Q: The target is an HPt domain-containing protein from Pseudoalteromonas. Domains of this family pass phosphoryl groups along bacterial signalling chains. Its sequence is: MEDMVIDEDALLGMKSLLGEHFNDTLDFCYNEFDRLNQELKQTINNDNESAIRHAHSLKSNATQFGALSLAEMAKNVEHSLNKGNLDEALTYAALLQTFIDKTKKEIDIWRINS
The binder is a 69-residue minibinder with three helices, and it starts as: MKKLSREEFIKAIKEAIESKDKEKVEILLYYFFEYDPDDDDEDGFDEEAFKDQSERYSSEIKKIVKSIQ

Structure prediction before any mutation:
């Protein structure tokens, strides 16, 4: 199984910006990954515009903390929904929780080693 | 209008922190957390996503702003 791609430069940039608030903000972001995925799941079959917004926000949050593989999967969901291809969107969305869990682990490894 | 890169955005926030401009830091942080390099310069902004994310991140942003001397 491929590891999640993590942009360590993005993480370092965020750490430089946030200073003493970095770890708390990153932990908050981890919770936002879960919440946005839950909201995406709740809306994907009945509120296309809301589902697109949740996928977009998940992509944005993932990108800010260097979670490139998660951001790409969220982008795939967003693009599928914009095309009106719900079956494709559901296929990508089914992978999101696995990507979130692995991303948290990979970033935590980075935090311990940096 | 050309979209700022992530690095340019971070630089703008750091400069606002150095000048102790708390209002500017707060505004820039709200926009920064919604920043998406894949969005078009003109059409990438989603007002509803911005509002939702701003409400969710407001506590974290206020902590950062409060720490500015």
What does the site look like?

A: It is a mostly helical surface. Target residues A10, G13, M14, L17 and F28 offer greasy contacts, S60, N61 and Q64 offer polar ones, R53 and K59 are basic, and E32 and E39 are acidic. Binder helix 1 lies along L17, helix 2 near Q64 and S60, and helix 3 from R53 to H21. Everything said here about structure and binding is computed from models, and no experiment has tested it.

Q: Take R6S/F32L/Q53N first, with one edit in each helix. What happens?

A: This mutant is much less likely to bind, by the model. In the parent sequence, R6 hydrogen-bonds Q64 and packs against A10, F32 covers M14, L17 and Q64, and Q53 hydrogen-bonds N61. The mutant's pose is too uncertain to show what replaces these. Serine is small and uncharged, so losing arginine's reach may contribute.

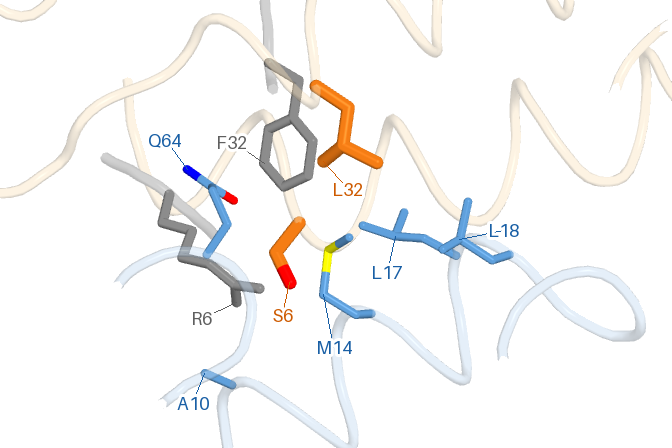
F32L and R6S, with the old side chains gray, the new ones orange and target residues including A10, M14, L17 and Q64 blue. In every panel, a dashed line is a polar contact in that particular model; the text goes by what most predictions agree on, which may be fewer bonds.

Q: What about D52E/Q53N/I68V, near the binder's C-terminal end?

A: It is expected to be a weaker binder, so the parent sequence stays. D52 sits close to the target's E39, a like charge, Q53 hydrogen-bonds N61, and I68 has no steady contact. The new pose isn't reliable enough to read, and these old contacts don't explain the drop.

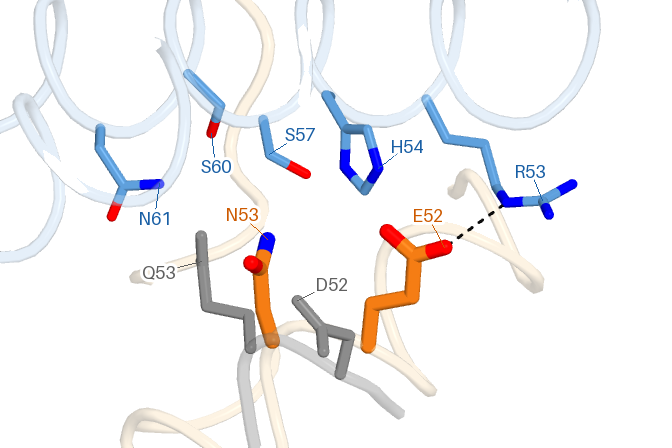
Q53N and D52E beside target residues R53, S57 and N61.

Q: I13T/F32S/Y57W trims two greasy residues and swaps one aromatic for another. How does it do?

A: It is more likely to bind, by the model, and becomes the parent sequence. T13 still packs on L17, while S32 only grazes Q64. Y57 touches F28, E32 and N61; W57 instead covers T25, F28 and C29. Tryptophan's larger aromatic surface plausibly suits that greasy patch, though the three edits can't be separated. R6 loses its hydrogen bonds to A10 and Q64 along the way.

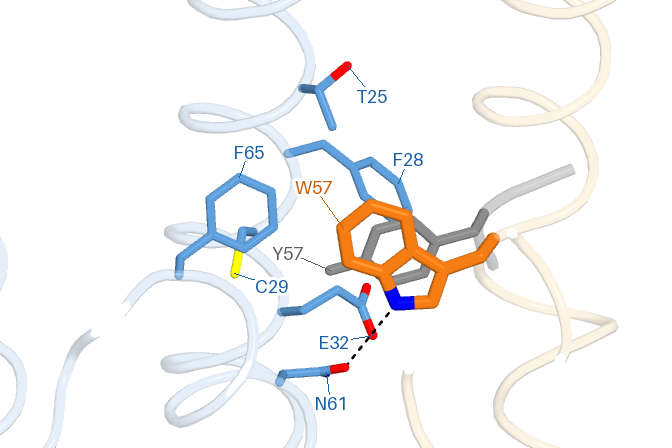
Y57W beside target residues T25, F28, C29 and N61.

Q: Now K14F/D46H/S67Y, spread over helix 1, a loop and helix 3?

A: The model expects a much weaker binder. K14 hydrogen-bonds S16 and packs on S16 and L17, but F14 keeps only the S16 packing. H46 nearly loses H56, and Y67 trades a hydrogen bond with H21 for packing. F9 and I10 also come off L17. Phenylalanine can't replace lysine's polar contact, which may be part of the cost.

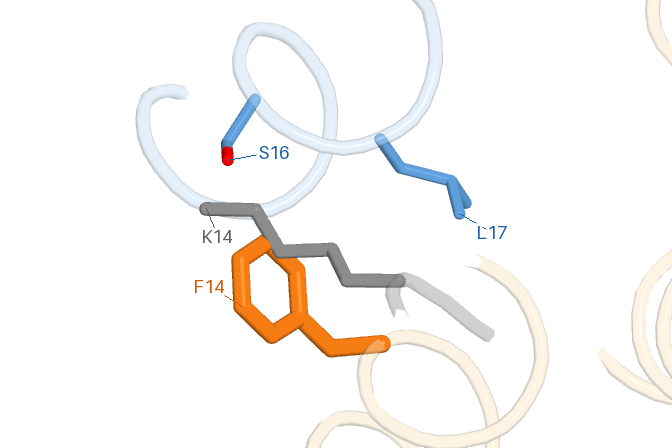
K14F beside target residues S16 and L17.

Q: And R6K/F33W/A49K?

A: Binding is predicted to be far less likely. In the parent sequence, R6 pairs with D7 and packs on A10, F33 lies against S60, N61 and Q64, and A49 packs on H56. No dependable pose shows the new contacts. R6K keeps the positive charge, so charge at that position can't be the whole story; a long, charged lysine in place of small A49 may fit poorly.

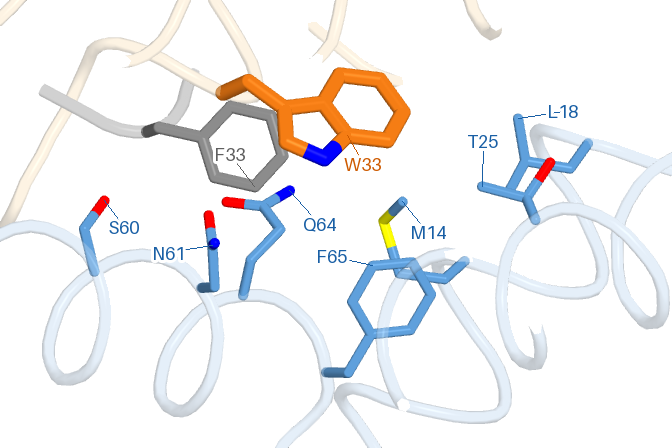
F33W beside target residues S60, N61, Q64 and F65.

Q: F33M/D52R/Q53F changes helix 2 and two neighbors in helix 3. What does the model say?

A: Much less likely to bind. D52 forms a salt bridge with R53, and Q53 packs on S57 and hydrogen-bonds N61. The modelled pose is again too loose to interpret, but D52R sets positive charge against positive charge, a likely penalty.

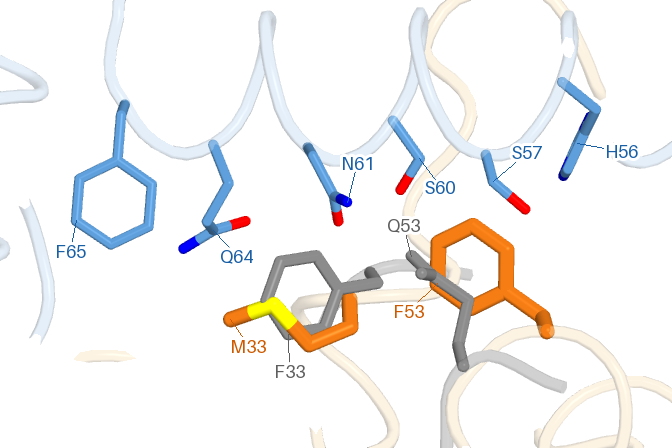
F33M and Q53F beside target residues S57, S60, N61 and Q64.

Q: How does T13W/S32Y/F33L, which adds two large aromatics, compare?

A: It is a weaker binder by prediction, despite visible gains. W13 adds a hydrogen bond to the backbone of L17, and Y32 packs on M14 and Q64 and hydrogen-bonds Q64. L33, however, only skims S60 and N61, I10 leaves L17, and K14 loses S16. Perhaps the added bulk disturbs its neighbors.

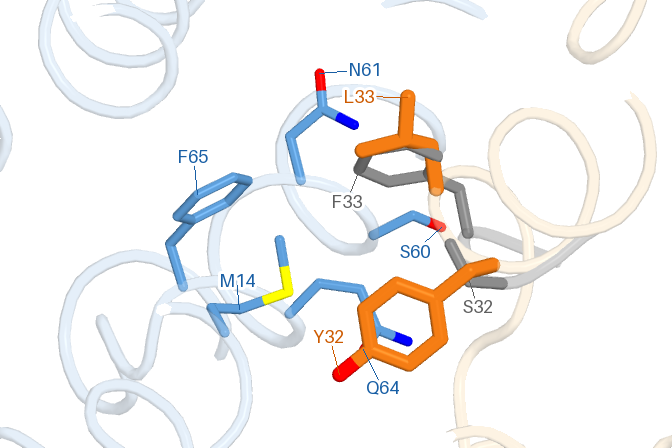
F33L and S32Y beside target residues M14, S60, N61 and Q64.

Q: I10L/D36E/D52N is gentler on paper. Does it shift anything?

A: Hardly: the mutant is about as likely to bind as the parent sequence, which is kept. L10 packs on G13 and L17 just as I10 does, E36 rests more firmly on T63, and N52 loses the salt bridge with R53. The similar size and greasiness of leucine and isoleucine may explain why helix 1 tolerates the swap.

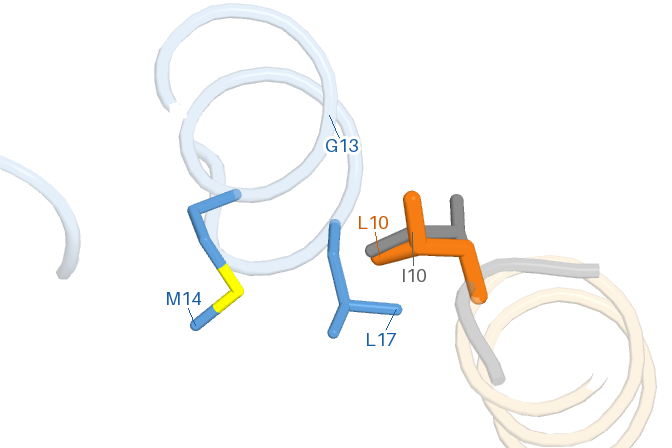
I10L beside target residues G13, M14 and L17.

Q: What follows from R6W/D39Q/W57L?

A: A far weaker binder, by the model. The parent sequence has R6 paired with D7, D39 paired with K59, and W57 on T25, F28 and C29. The mutant's contacts can't be read with confidence. Two charged partners disappear and an aromatic becomes a smaller aliphatic, any of which could hurt.

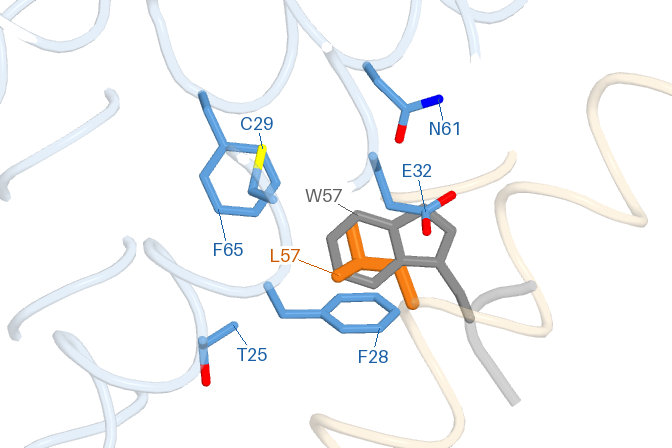
W57L beside target residues T25, F28, C29 and N61.

Q: K14E/D41E/E48N reshuffles charge. Is that felt?

A: Yes, the mutant is less likely to bind, by the model. E14 keeps the hydrogen bond to S16 but no longer packs on S16 or L17. E41 drops a faint touch on H79, and N48 grazes R53 as E48 does. Glutamate's shorter side chain may offer L17 less cover than lysine's.

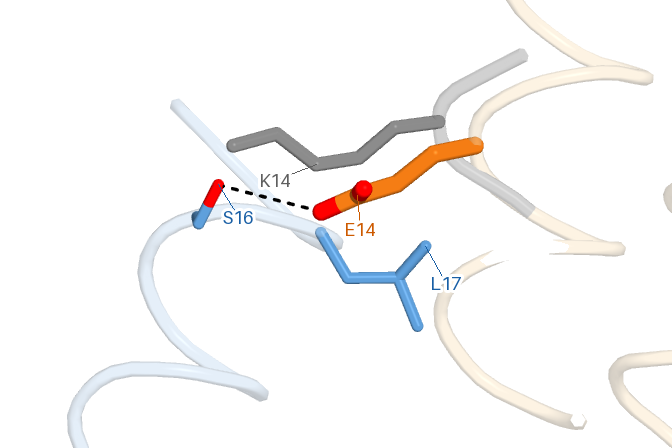
K14E beside target residues S16 and L17.

Q: F33L/D52E/Q53N brings back two edits seen earlier with I68V. What now?

A: In this background the mutant is expected to be a stronger binder, and it becomes the parent sequence. L33 touches S60 and N61 only lightly. E52 keeps the salt bridge with R53 and adds packing on it, perhaps because glutamate is longer than aspartate. N53 still packs on S57 and hydrogen-bonds N61. D43 also gains a salt bridge with K59, though it sits near E78, a like charge.

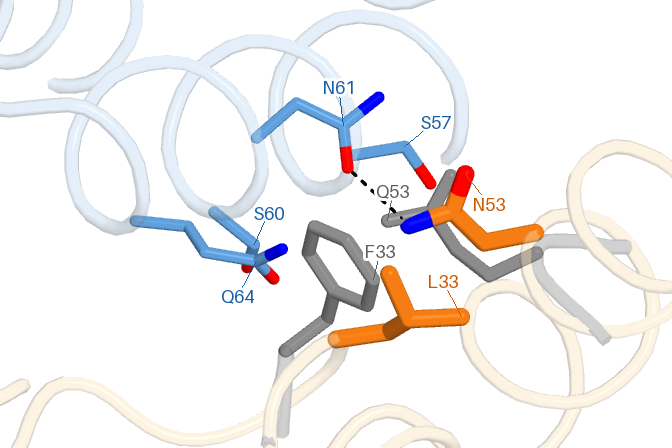
Q53N and F33L beside target residues S57, S60, N61 and Q64.

Q: With those in place, what does I10F/E52F/N53S do?

A: It makes binding much less likely, by the model. F10 adds M14 to its contacts with G13 and L17, but F52 gives up R53 for L36 and H54, and S53 barely reaches N61. Replacing an acid that pairs with arginine by a neutral ring is a plausible part of the loss.

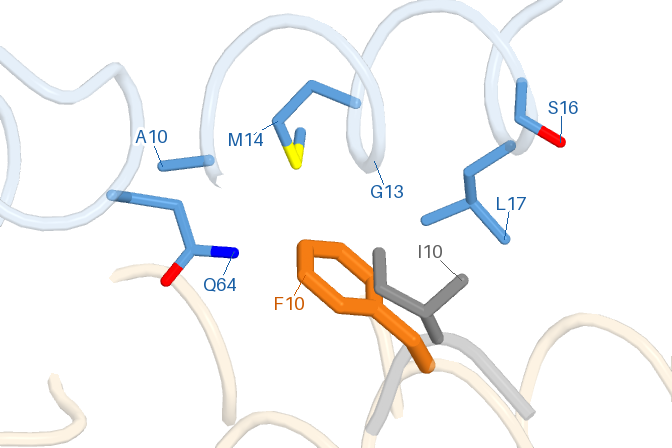
I10F beside target residues G13, M14 and L17.

Q: And R6Y/D36E/A49T?

A: The model rates it a weaker binder. Y6 hydrogen-bonds the backbone of A10 and still packs there, but the salt bridge with D7 is gone. E36 gains one with K59, while T49 keeps H56 and loses R53. D46 also leaves H56, and N53 leaves S57. The gains don't appear to cover these losses.

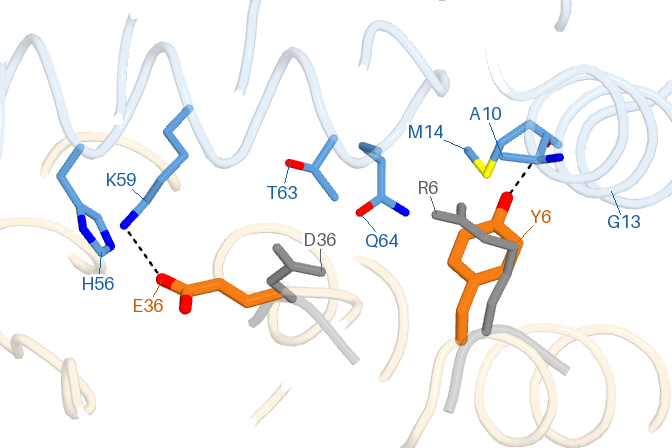
R6Y and D36E beside target residues A10, H56, K59 and T63.

Q: F9W/I17A/L33I alters only greasy residues. Does the surface accept them?

A: Not well: the mutant is less likely to bind, by the model. W9 moves from L17 to M14, A17 still packs on L17, and I33 loses its light touch on S60 and N61. I10 also comes away from L17. With a smaller alanine as well, helix 1 probably covers L17 less fully.

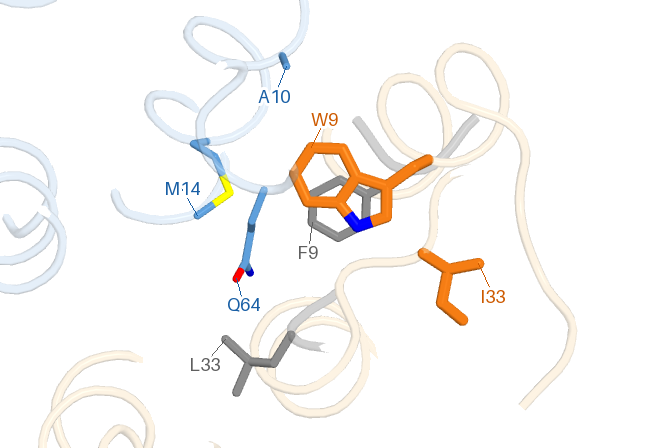
F9W and L33I beside target residues A10, M14 and Q64, with the old binder laid onto the new pose.

Q: What of D46L/R56M/E60K, which changes three charged residues?

A: This one is predicted to bind more strongly and becomes the parent sequence. L46 packs on R53 as well as H56. M56 keeps its packing on E32 and R35, losing a salt bridge with E39 but also a like charge near R35. K60 holds T25 but gives up a hydrogen bond there and contact with F28. Relief of the R35 clash may help, but no single edit can be credited.

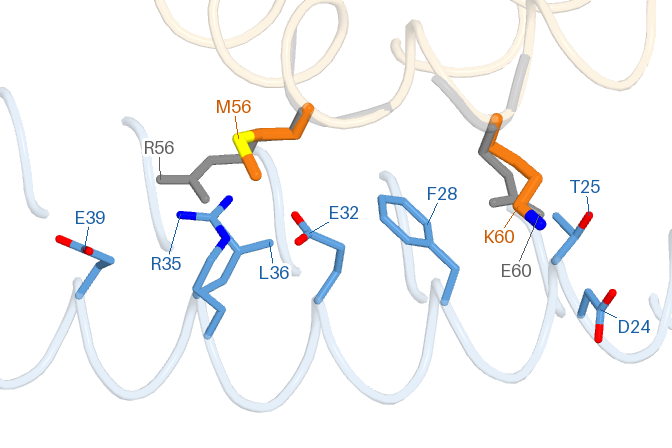
R56M and E60K beside target residues T25, F28, E32 and R35.

Q: T13I/E52D/W57Y reverts three positions to similar or earlier residues. Where does it land?

A: Much less likely to bind, by the model. Here W57 packs on T25, F28, C29 and N61 and hydrogen-bonds N61, E52 holds R53, and T13 packs on L17. The new pose is too uncertain to compare. Tyrosine's smaller aromatic surface may cost some of that packing.

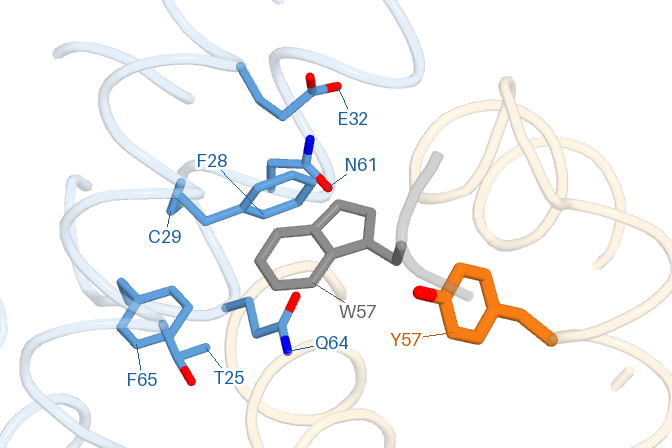
W57Y beside target residues T25, F28, C29 and N61, with the variant laid onto the earlier design's pose.

Q: And R6K/W57T/K60Y?

A: A far weaker binder is expected, and the parent sequence stands. R6 packs on A10, W57 fills the patch around F28, and K60 packs on T25. The model gives no firm view of the replacements, but threonine has no aromatic ring and far less surface than tryptophan.

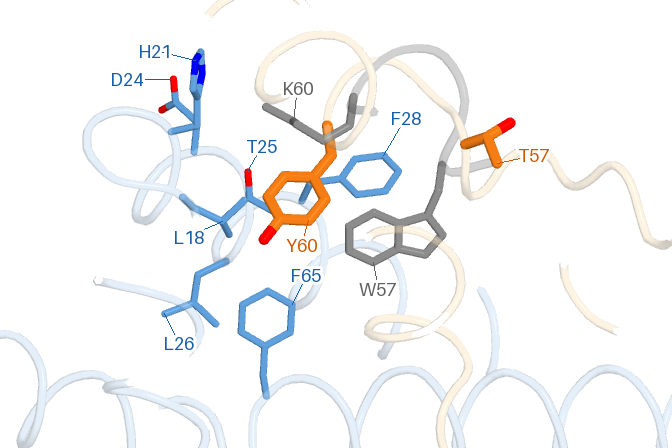
K60Y and W57T beside target residues H21, T25 and F28, with the variant laid onto the earlier design's pose.

Q: So which sequence comes out best?

A: The one carrying I13T/F32S/Y57W, F33L/D52E/Q53N and D46L/R56M/E60K. By the model it is far more likely to bind than the starting design. It reads: MKKLSREEFIKATKEAIESKDKEKVEILLYYSLEYDPDDDDEDGFLEEAFKENSEMWSSKIKKIVKSIQ

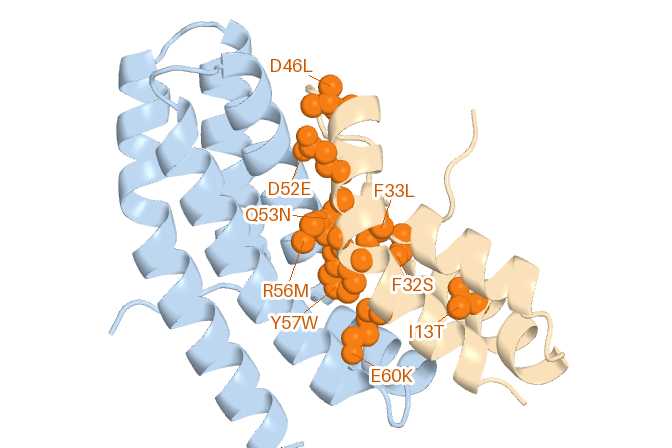
The whole final complex, target pale blue and binder pale orange, with the side chains that differ from the start as orange spheres.

Q: What does this target want from a binder?

A: The predictions favor a large aromatic at position 57, ideally tryptophan, against T25, F28, C29 and N61; mutants with leucine, tyrosine or threonine there all fall far back, though always alongside other edits. Position 52 favors an acid facing R53, with glutamate in the best sequence. Asparagine is tolerated once, while arginine and phenylalanine appear in much weaker mutants. Next to it, N53 keeps a polar link to N61.

On helix 1, the predictions favor keeping R6 near A10, since every mutant that replaces it drops, and K14 near S16 and L17. Position 10 wants a mid-sized aliphatic: leucine matches isoleucine, while phenylalanine comes with a large loss. T13 does better than tryptophan or isoleucine in the sets tried. Leucine at 46 suits R53 and H56, and small A49 looks safer than lysine or threonine.

What to avoid is positive charge facing R53, extra bulk on helix 1, and trading the aromatic at 57 for an aliphatic. Since edits always come in threes, these are leanings, and context matters: D52E/Q53N sits in a weaker mutant in one background and a stronger one in another.